# Reshaping a minibinder for chorismate mutase

The target is a chorismate mutase from Acidobacteriota, an enzyme of aromatic amino acid biosynthesis. The sequence shown may be a single domain of the protein.

Target sequence: MNIEDWRAEIDSVDDELLSLINKRARLAVEVGILKRAAGIPITDPEREREVLTRLSRVNDGPLDEEAVQKLFRQIIHESRQIEIRLSEVATTPSSSREPTQDFISHQFSEDVS

The site is mostly helical and mixes hydrophobic side chains with charged ones. Facing it is a three-helix minibinder of 71 residues.

Starting binder: SAAERERAEVEEALGVIDSLISRVRNGGMSSQEAALRFVAKLREGENILTNRSHLALKERFLRDLGEAEAQ

Folding the sequences together gives this model.
């Protein structure tokens, strides 16, 4: 086996990580939708603290507690930016072109040139 | 094909959104209940829909819900 074999394995791991991070973001956004409909604030610093604390407890390395917290704080931050953007879309009157229906139609169309 | 299955799932989800929002506008369903049913619908199709499709459908739902609530 050579270094290229290890790099291919890392690439595969990265694909899985990206998929899981996006799945986590999707779930976080869904919770945000439910919170917004219920009138509950999206921001929950206590829950964020609970998440980070739990991850520190179950972490078996080689990343240390500080590294794990930094990574997950960034993951949580990025998911929150998506939620904020969605909130802005929901409350902003359309000022240019029709947003969601036309976008969805174009995105899912098999453009038959 | 996967693209055809995704397109069908999106069309079905759009129909669900329209039905839920109509019921919110008419007072037959709360925003909370509509949101629960919408999220449940998206999770039924999570293995068929791309992440971009999920986001687009969520944007549509939230926009329509906000408009319905303002009325």
């Amino acid at each position: 086996m050579n270094i290229e074999d290890w790099r291919a394995e890392i690439d595969s791991v990265d694909d899985e990580l990206l998929s899981l991070i996006n799945k986590r973001a999707r779930l976080a956004v869904e919770v945000g939708i439910l919170k917004r409909a219920a009138g509950i604030p999206i921001t929950d610093p206590e829950r964020e603290r609970e998440v980070l604390t739990r991850l520190s407890r179950v972490n078996d390395g080689p990343l240390d507690e500080e590294a794990v917290q930094k990574l997950f704080r960034q993951i949580i931050h990025e998911s929150r930016q998506i939620e904020i953007r969605l909130s802005e879309v929901a409350t902003t009157p359309s000022s240019s072109r029709e947003p969601t229906q036309d976008f969805i139609s174009h995105q899912f169309s098999e453009d038959v040139s | 094909s996967a693209a055809e299955r995704e397109r069908a799932e999106v069309e079905e989800a759009l129909g669900v959104i329209d039905s839920l929002i109509s019921r919110v506008r008419n007072g037959g369903m709360s925003s909370q209940e509509a949101a629960l049913r919408f999220v449940a619908k998206l999770r039924e199709g999570e293995n068929i829909l791309t992440n971009r499709s999920h986001l687009a459908l969520k944007e549509r739902f939230l926009r329509d819900l906000g408009e319905a609530e303002a009325q």

Every structure and outcome here is computed, and none comes from a binding experiment. Each candidate makes one change to the parent, meaning the best design so far, and is compared with it.

## 1. What does Q32A do in helix 2?

Prediction: The change is computed to be neutral. Binder Gln32 rests against target Ala38, while the shorter alanine only grazes target Ala37. Binder Arg43 also stops packing against target Glu30. Neither loss seems costly, and the parent stays.

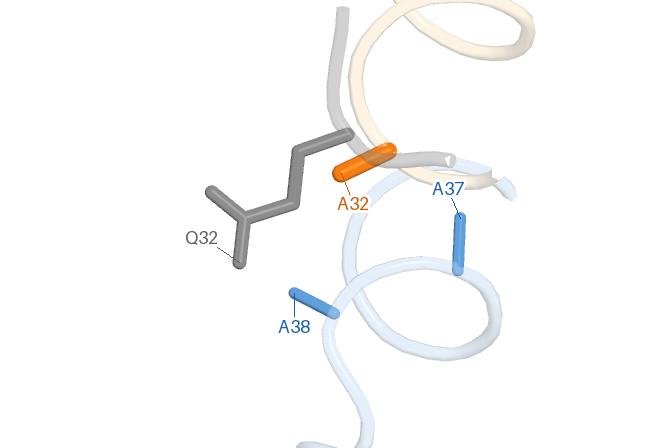
Q32A with target Ala37 and Ala38, showing the old side chain in gray, the new one in orange and target residues in blue. Only one of the repeated predictions is pictured each time, with dashes for its possible hydrogen bonds; the text counts only contacts that most of the models share.

## 2. How does V10F fare in helix 1?

Prediction: The modelled interface improves. Binder Val10 contacts only target Phe108, whereas phenylalanine also reaches Phe103 and Ile104, probably covering this hydrophobic patch more fully.

Elsewhere, binder Glu6 meets target Phe108, and binder Thr50 and Arg60 gain hydrogen bonds to target Gln107 and Thr100, respectively. Binder Arg43 loses its packing against target Glu30. V10F is carried forward.

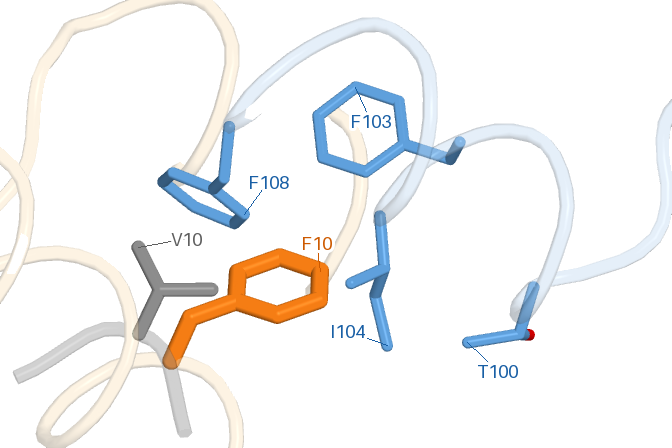
V10F with target Thr100, Phe103, Ile104 and Phe108.

## 3. What follows from A35W in helix 2?

Prediction: A35W is predicted to be strongly deleterious and is dropped. Binder Ala35 lightly touches target Ile33, Leu34 and Ala37. With tryptophan, the binder cannot be placed reliably on the target, plausibly because the large ring has no room where the helices meet.

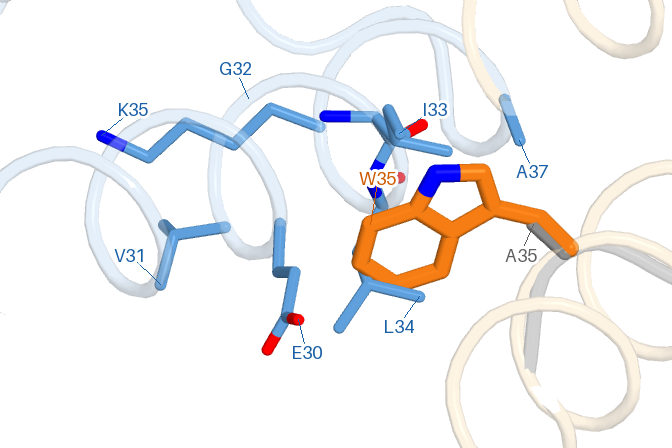
A35W laid onto the parent's pose, with target residues including Ile33, Leu34 and Ala37.

## 4. What is the effect of E69Y in helix 3?

Prediction: The predicted effect is strongly negative, so glutamate stays. Binder Glu69 forms a salt bridge with target Arg36, which uncharged tyrosine cannot reproduce. That loss is a likely cause, though the candidate yields no dependable arrangement to inspect.

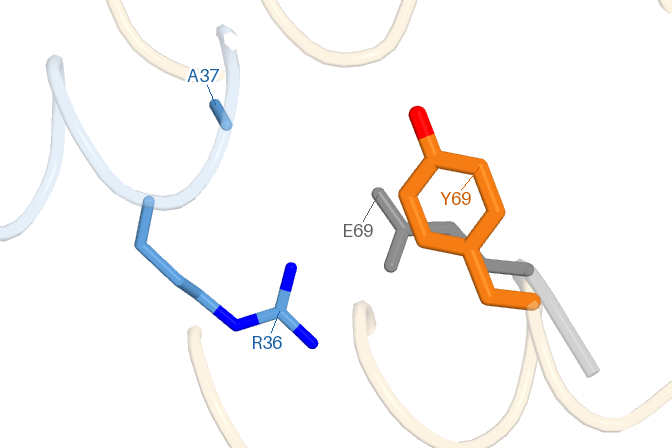
E69Y overlaid on the parent's pose, with target Arg36 and Ala37.

## 5. How does helix 2 respond to V39H?

Prediction: V39H is computed to be highly unfavorable and is set aside. Binder Val39 sits against target Glu30 and Leu34. Histidine leaves the binder's placement uncertain, suggesting that a larger, more polar side chain suits this spot poorly.

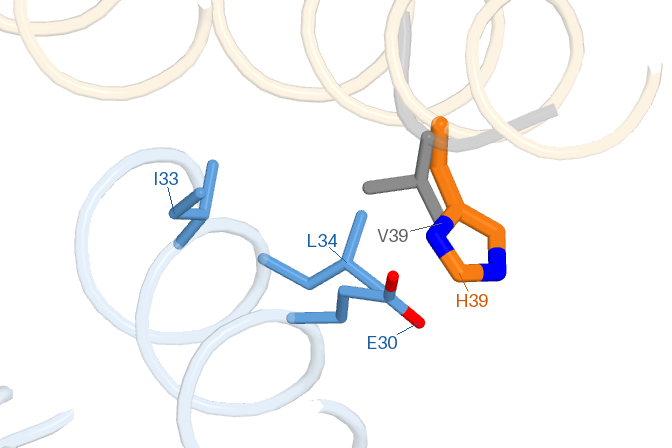
V39H with target Glu30, Ile33 and Leu34.

## 6. What does K58S do in helix 3?

Prediction: K58S is expected to enhance affinity greatly. Binder Lys58 lies against target Val29 and Ile33, which serine hardly reaches. However, binder His54 now meets target Val29 and hydrogen-bonds to target Glu30, and binder Glu46 gains a backbone hydrogen bond to target Arg26. Binder Glu59 loses its contact with target Val89.

Removing the long side chain may let its neighbors settle against the target. K58S joins V10F in the parent.

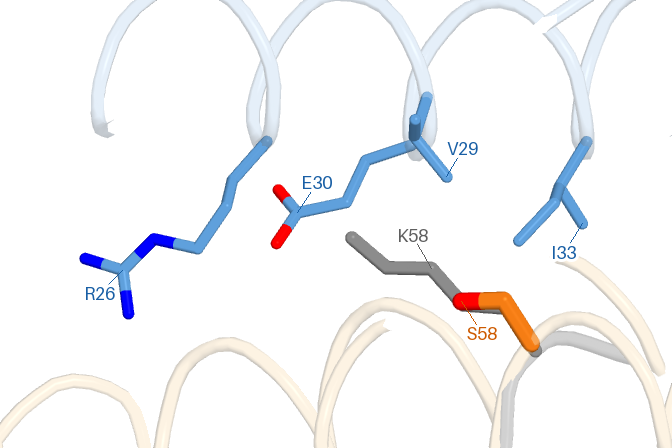
K58S with target Arg26, Val29, Glu30 and Ile33.

## 7. How does Q32A behave in this parent?

Prediction: It is again predicted to be neutral and is not kept. The glutamine's contact with target Ala38 gives way to a faint one with Ala37. Binder Ala35 gains packing against target Leu34, and binder Leu49 a backbone hydrogen bond to target Arg26, with no net benefit.

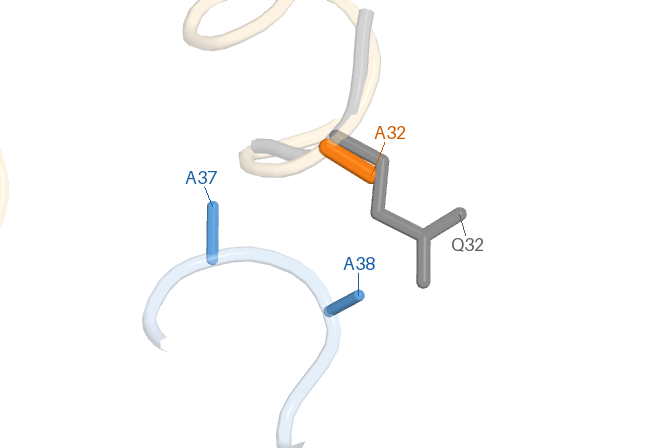
Q32A with target Ala37 and Ala38.

## 8. What does V39H do alongside binder Ser58?

Prediction: The modelled interface deteriorates sharply, and valine stays. Binder Val39 contacts target Glu30, Ile33 and Leu34. Histidine keeps Glu30 and Leu34 and adds a hydrogen bond to the glutamate, but loses Ile33.

Binder Leu42 and Leu49 also gain contacts with target Glu30 and Arg26, respectively. Apparently none of this replaces valine's compact hydrophobic fit.

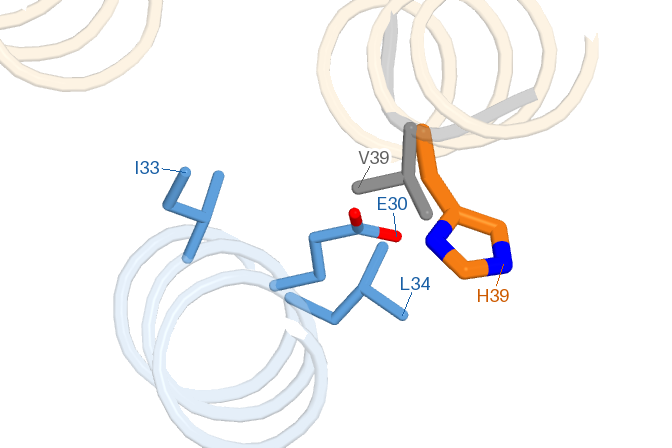
V39H with target Glu30, Ile33 and Leu34.

## 9. What happens when E11R reverses a charge in helix 1?

Prediction: The predicted effect is negligible, and the parent stands. Binder Glu11 only brushes target Ile104, and arginine finds no lasting partner. The position probably lies too far to the edge for charge to matter.

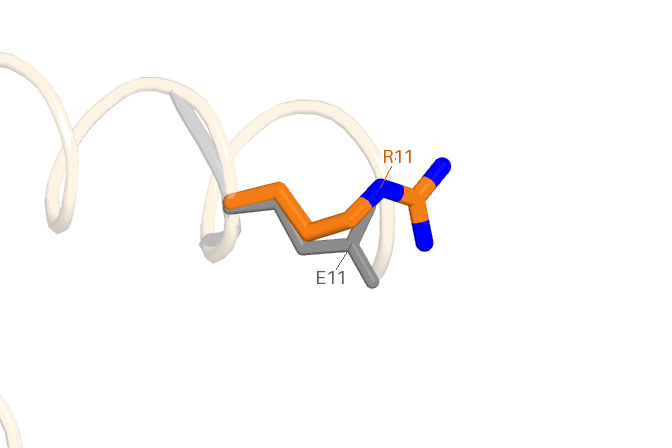
E11R, with the parent laid onto the candidate's pose and no target residue near enough to draw.

## 10. How does S58M fare in helix 3?

Prediction: S58M is expected to reduce affinity, so serine remains. Where binder Ser58 skims target Val29 and Ile33, methionine presses against both and against Leu86.

Yet binder Glu46 loses its backbone hydrogen bond to target Arg26, and binder His54 leaves target Val29. Both contacts are also absent with lysine, supporting the idea that a long side chain here hinders its neighbors.

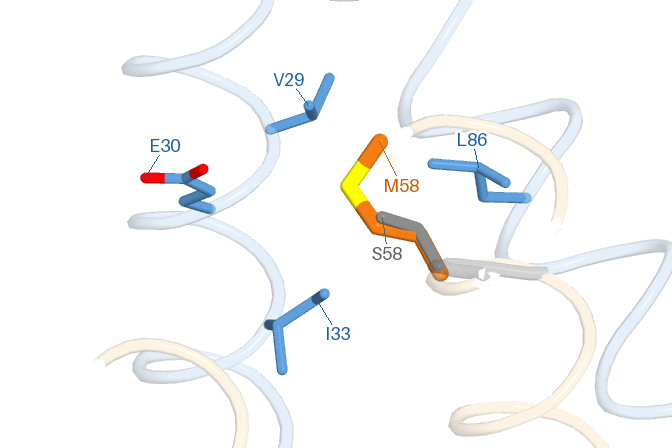
S58M with target Val29, Glu30, Ile33 and Leu86.

## 11. What follows from H54L in helix 3?

Prediction: The change is computed to be unfavorable and is discarded. Binder His54 nestles against target Arg26, Val29 and Glu30, hydrogen-bonding to the last. Leucine cannot form that bond and keeps only Arg26. These losses seem to outweigh a regained contact between binder Glu59 and target Val89.

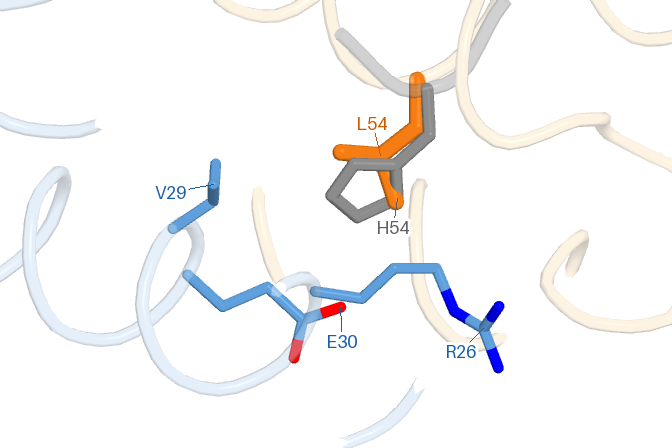
H54L with target Arg26, Val29 and Glu30.

## 12. What does T50S do in the loop before helix 3?

Prediction: The modelled interface fares about the same, and threonine stays. Binder Thr50 has no persistent target contact in this parent, while serine hydrogen-bonds to target Gln107. Binder Arg60 also comes close to target Arg97, and repulsion between them may offset the new bond.

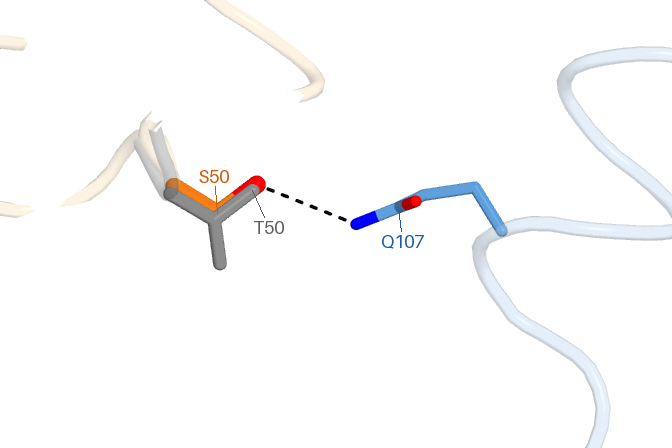
T50S with target Gln107.

## 13. How does helix 2 respond to L36V?

Prediction: L36V is predicted to be neutral and is not adopted. Binder Leu36 leans on target Leu34, which the shorter valine scarcely touches. Target Arg26 gains a backbone hydrogen bond with binder Leu49 and packing with binder Asn51, perhaps in compensation.

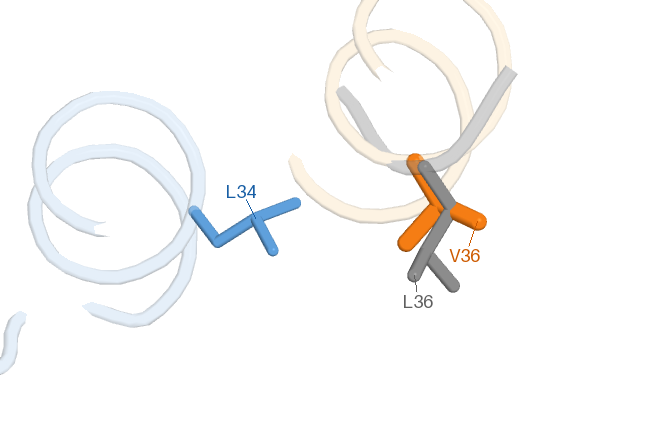
L36V with target Leu34.

## 14. What is the effect of A3L in helix 1?

Prediction: Affinity is expected to stay about level, so the parent is retained. Binder Ala3 makes no stable contact, whereas leucine reaches target Phe108 and Glu110. Target Arg26 gains packing with binder Asn51 but loses the backbone hydrogen bond with binder Glu46, so the effects may cancel.

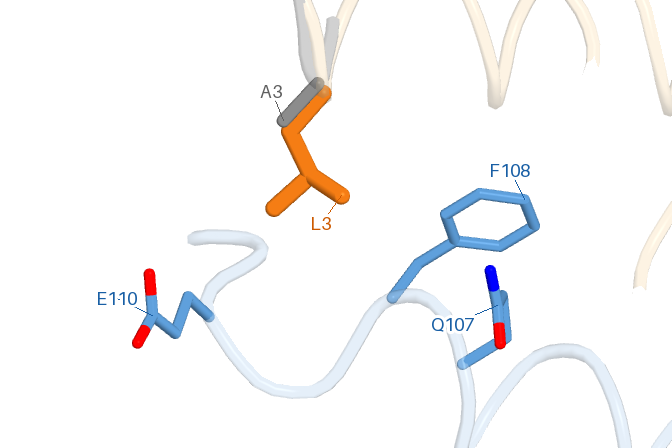
A3L with target Gln107, Phe108 and Glu110.

## 15. How does E11K fare in helix 1?

Prediction: E11K is computed to be neutral and is not kept. Like arginine, lysine gives up the glutamate's slight touch on target Ile104 and finds no steady replacement. A new contact between binder Leu42 and target Glu30 makes no evident difference.

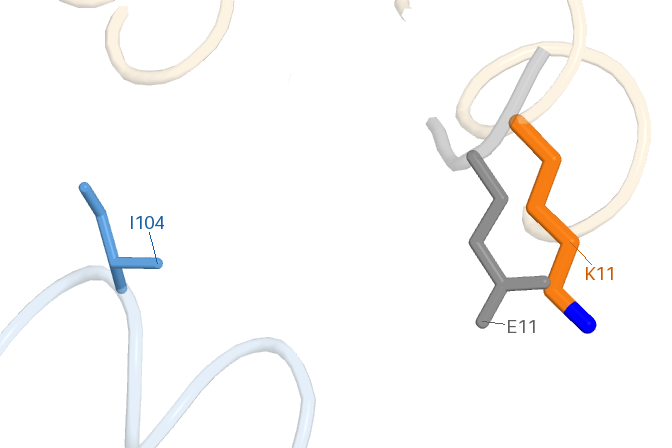
E11K with target Ile104.

## 16. What does A35Y do in helix 2?

Prediction: The predicted effect is strongly negative, and alanine stays. Binder Ala35 grazes target Ile33, Leu34 and Ala37, while tyrosine packs against Ile33, Arg36 and Ala37.

Meanwhile, binder Leu36 loses target Leu34, binder Phe61 loses target Ile33, and the salt bridge from binder Glu69 to target Arg36 breaks. As with tryptophan, the ring probably crowds the surrounding interface.

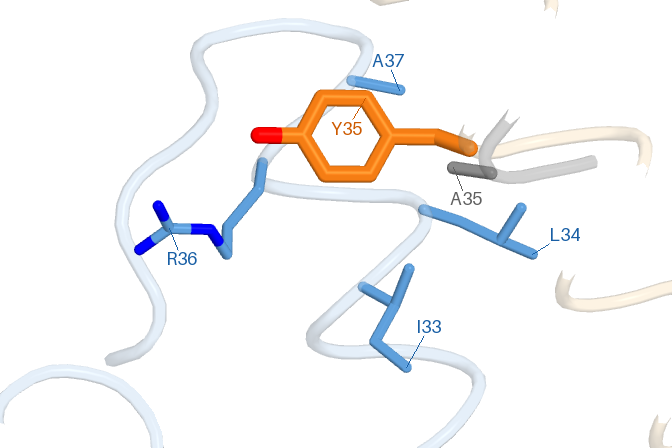
A35Y with target Ile33, Leu34, Arg36 and Ala37.

## The resulting design

The best design carries V10F and K58S. It is computed to be far more favorable than the starting binder, and its interface is modelled with confidence.

Final binder: SAAERERAEFEEALGVIDSLISRVRNGGMSSQEAALRFVAKLREGENILTNRSHLALSERFLRDLGEAEAQ

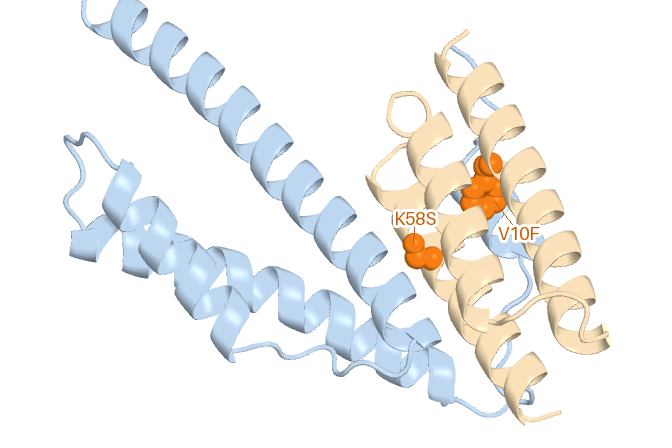
The whole final complex, with the target in pale blue, the binder in pale orange and the side chains changed by V10F and K58S as orange spheres.

## What this target wants from a binder

The predictions favor a large hydrophobic side chain at binder position 10, where phenylalanine covers target Phe103 and Ile104. Along the target helix from Arg26 to Ala38, they favor compact binder residues: alanine at 35, valine at 39 and serine at 58.

They also favor specific polar partners, with binder His54 hydrogen-bonding to target Glu30 and an acidic residue at binder position 69 pairing with target Arg36. Binder Arg43 forms a salt bridge with target Glu30, and binder Phe38, Leu55, Phe61 and Leu62 together cover target Ile33 and Leu86, although no candidate tests these positions. Binder positions 3, 11, 32, 36 and 50 tolerate the changes tried without a clear gain.

The predictions argue against bulky rings at binder position 35, histidine at 39, leucine at 54, long side chains at 58 and tyrosine at 69. On this surface, a side chain that gains contacts of its own can still leave the modelled design worse if its neighbors lose theirs.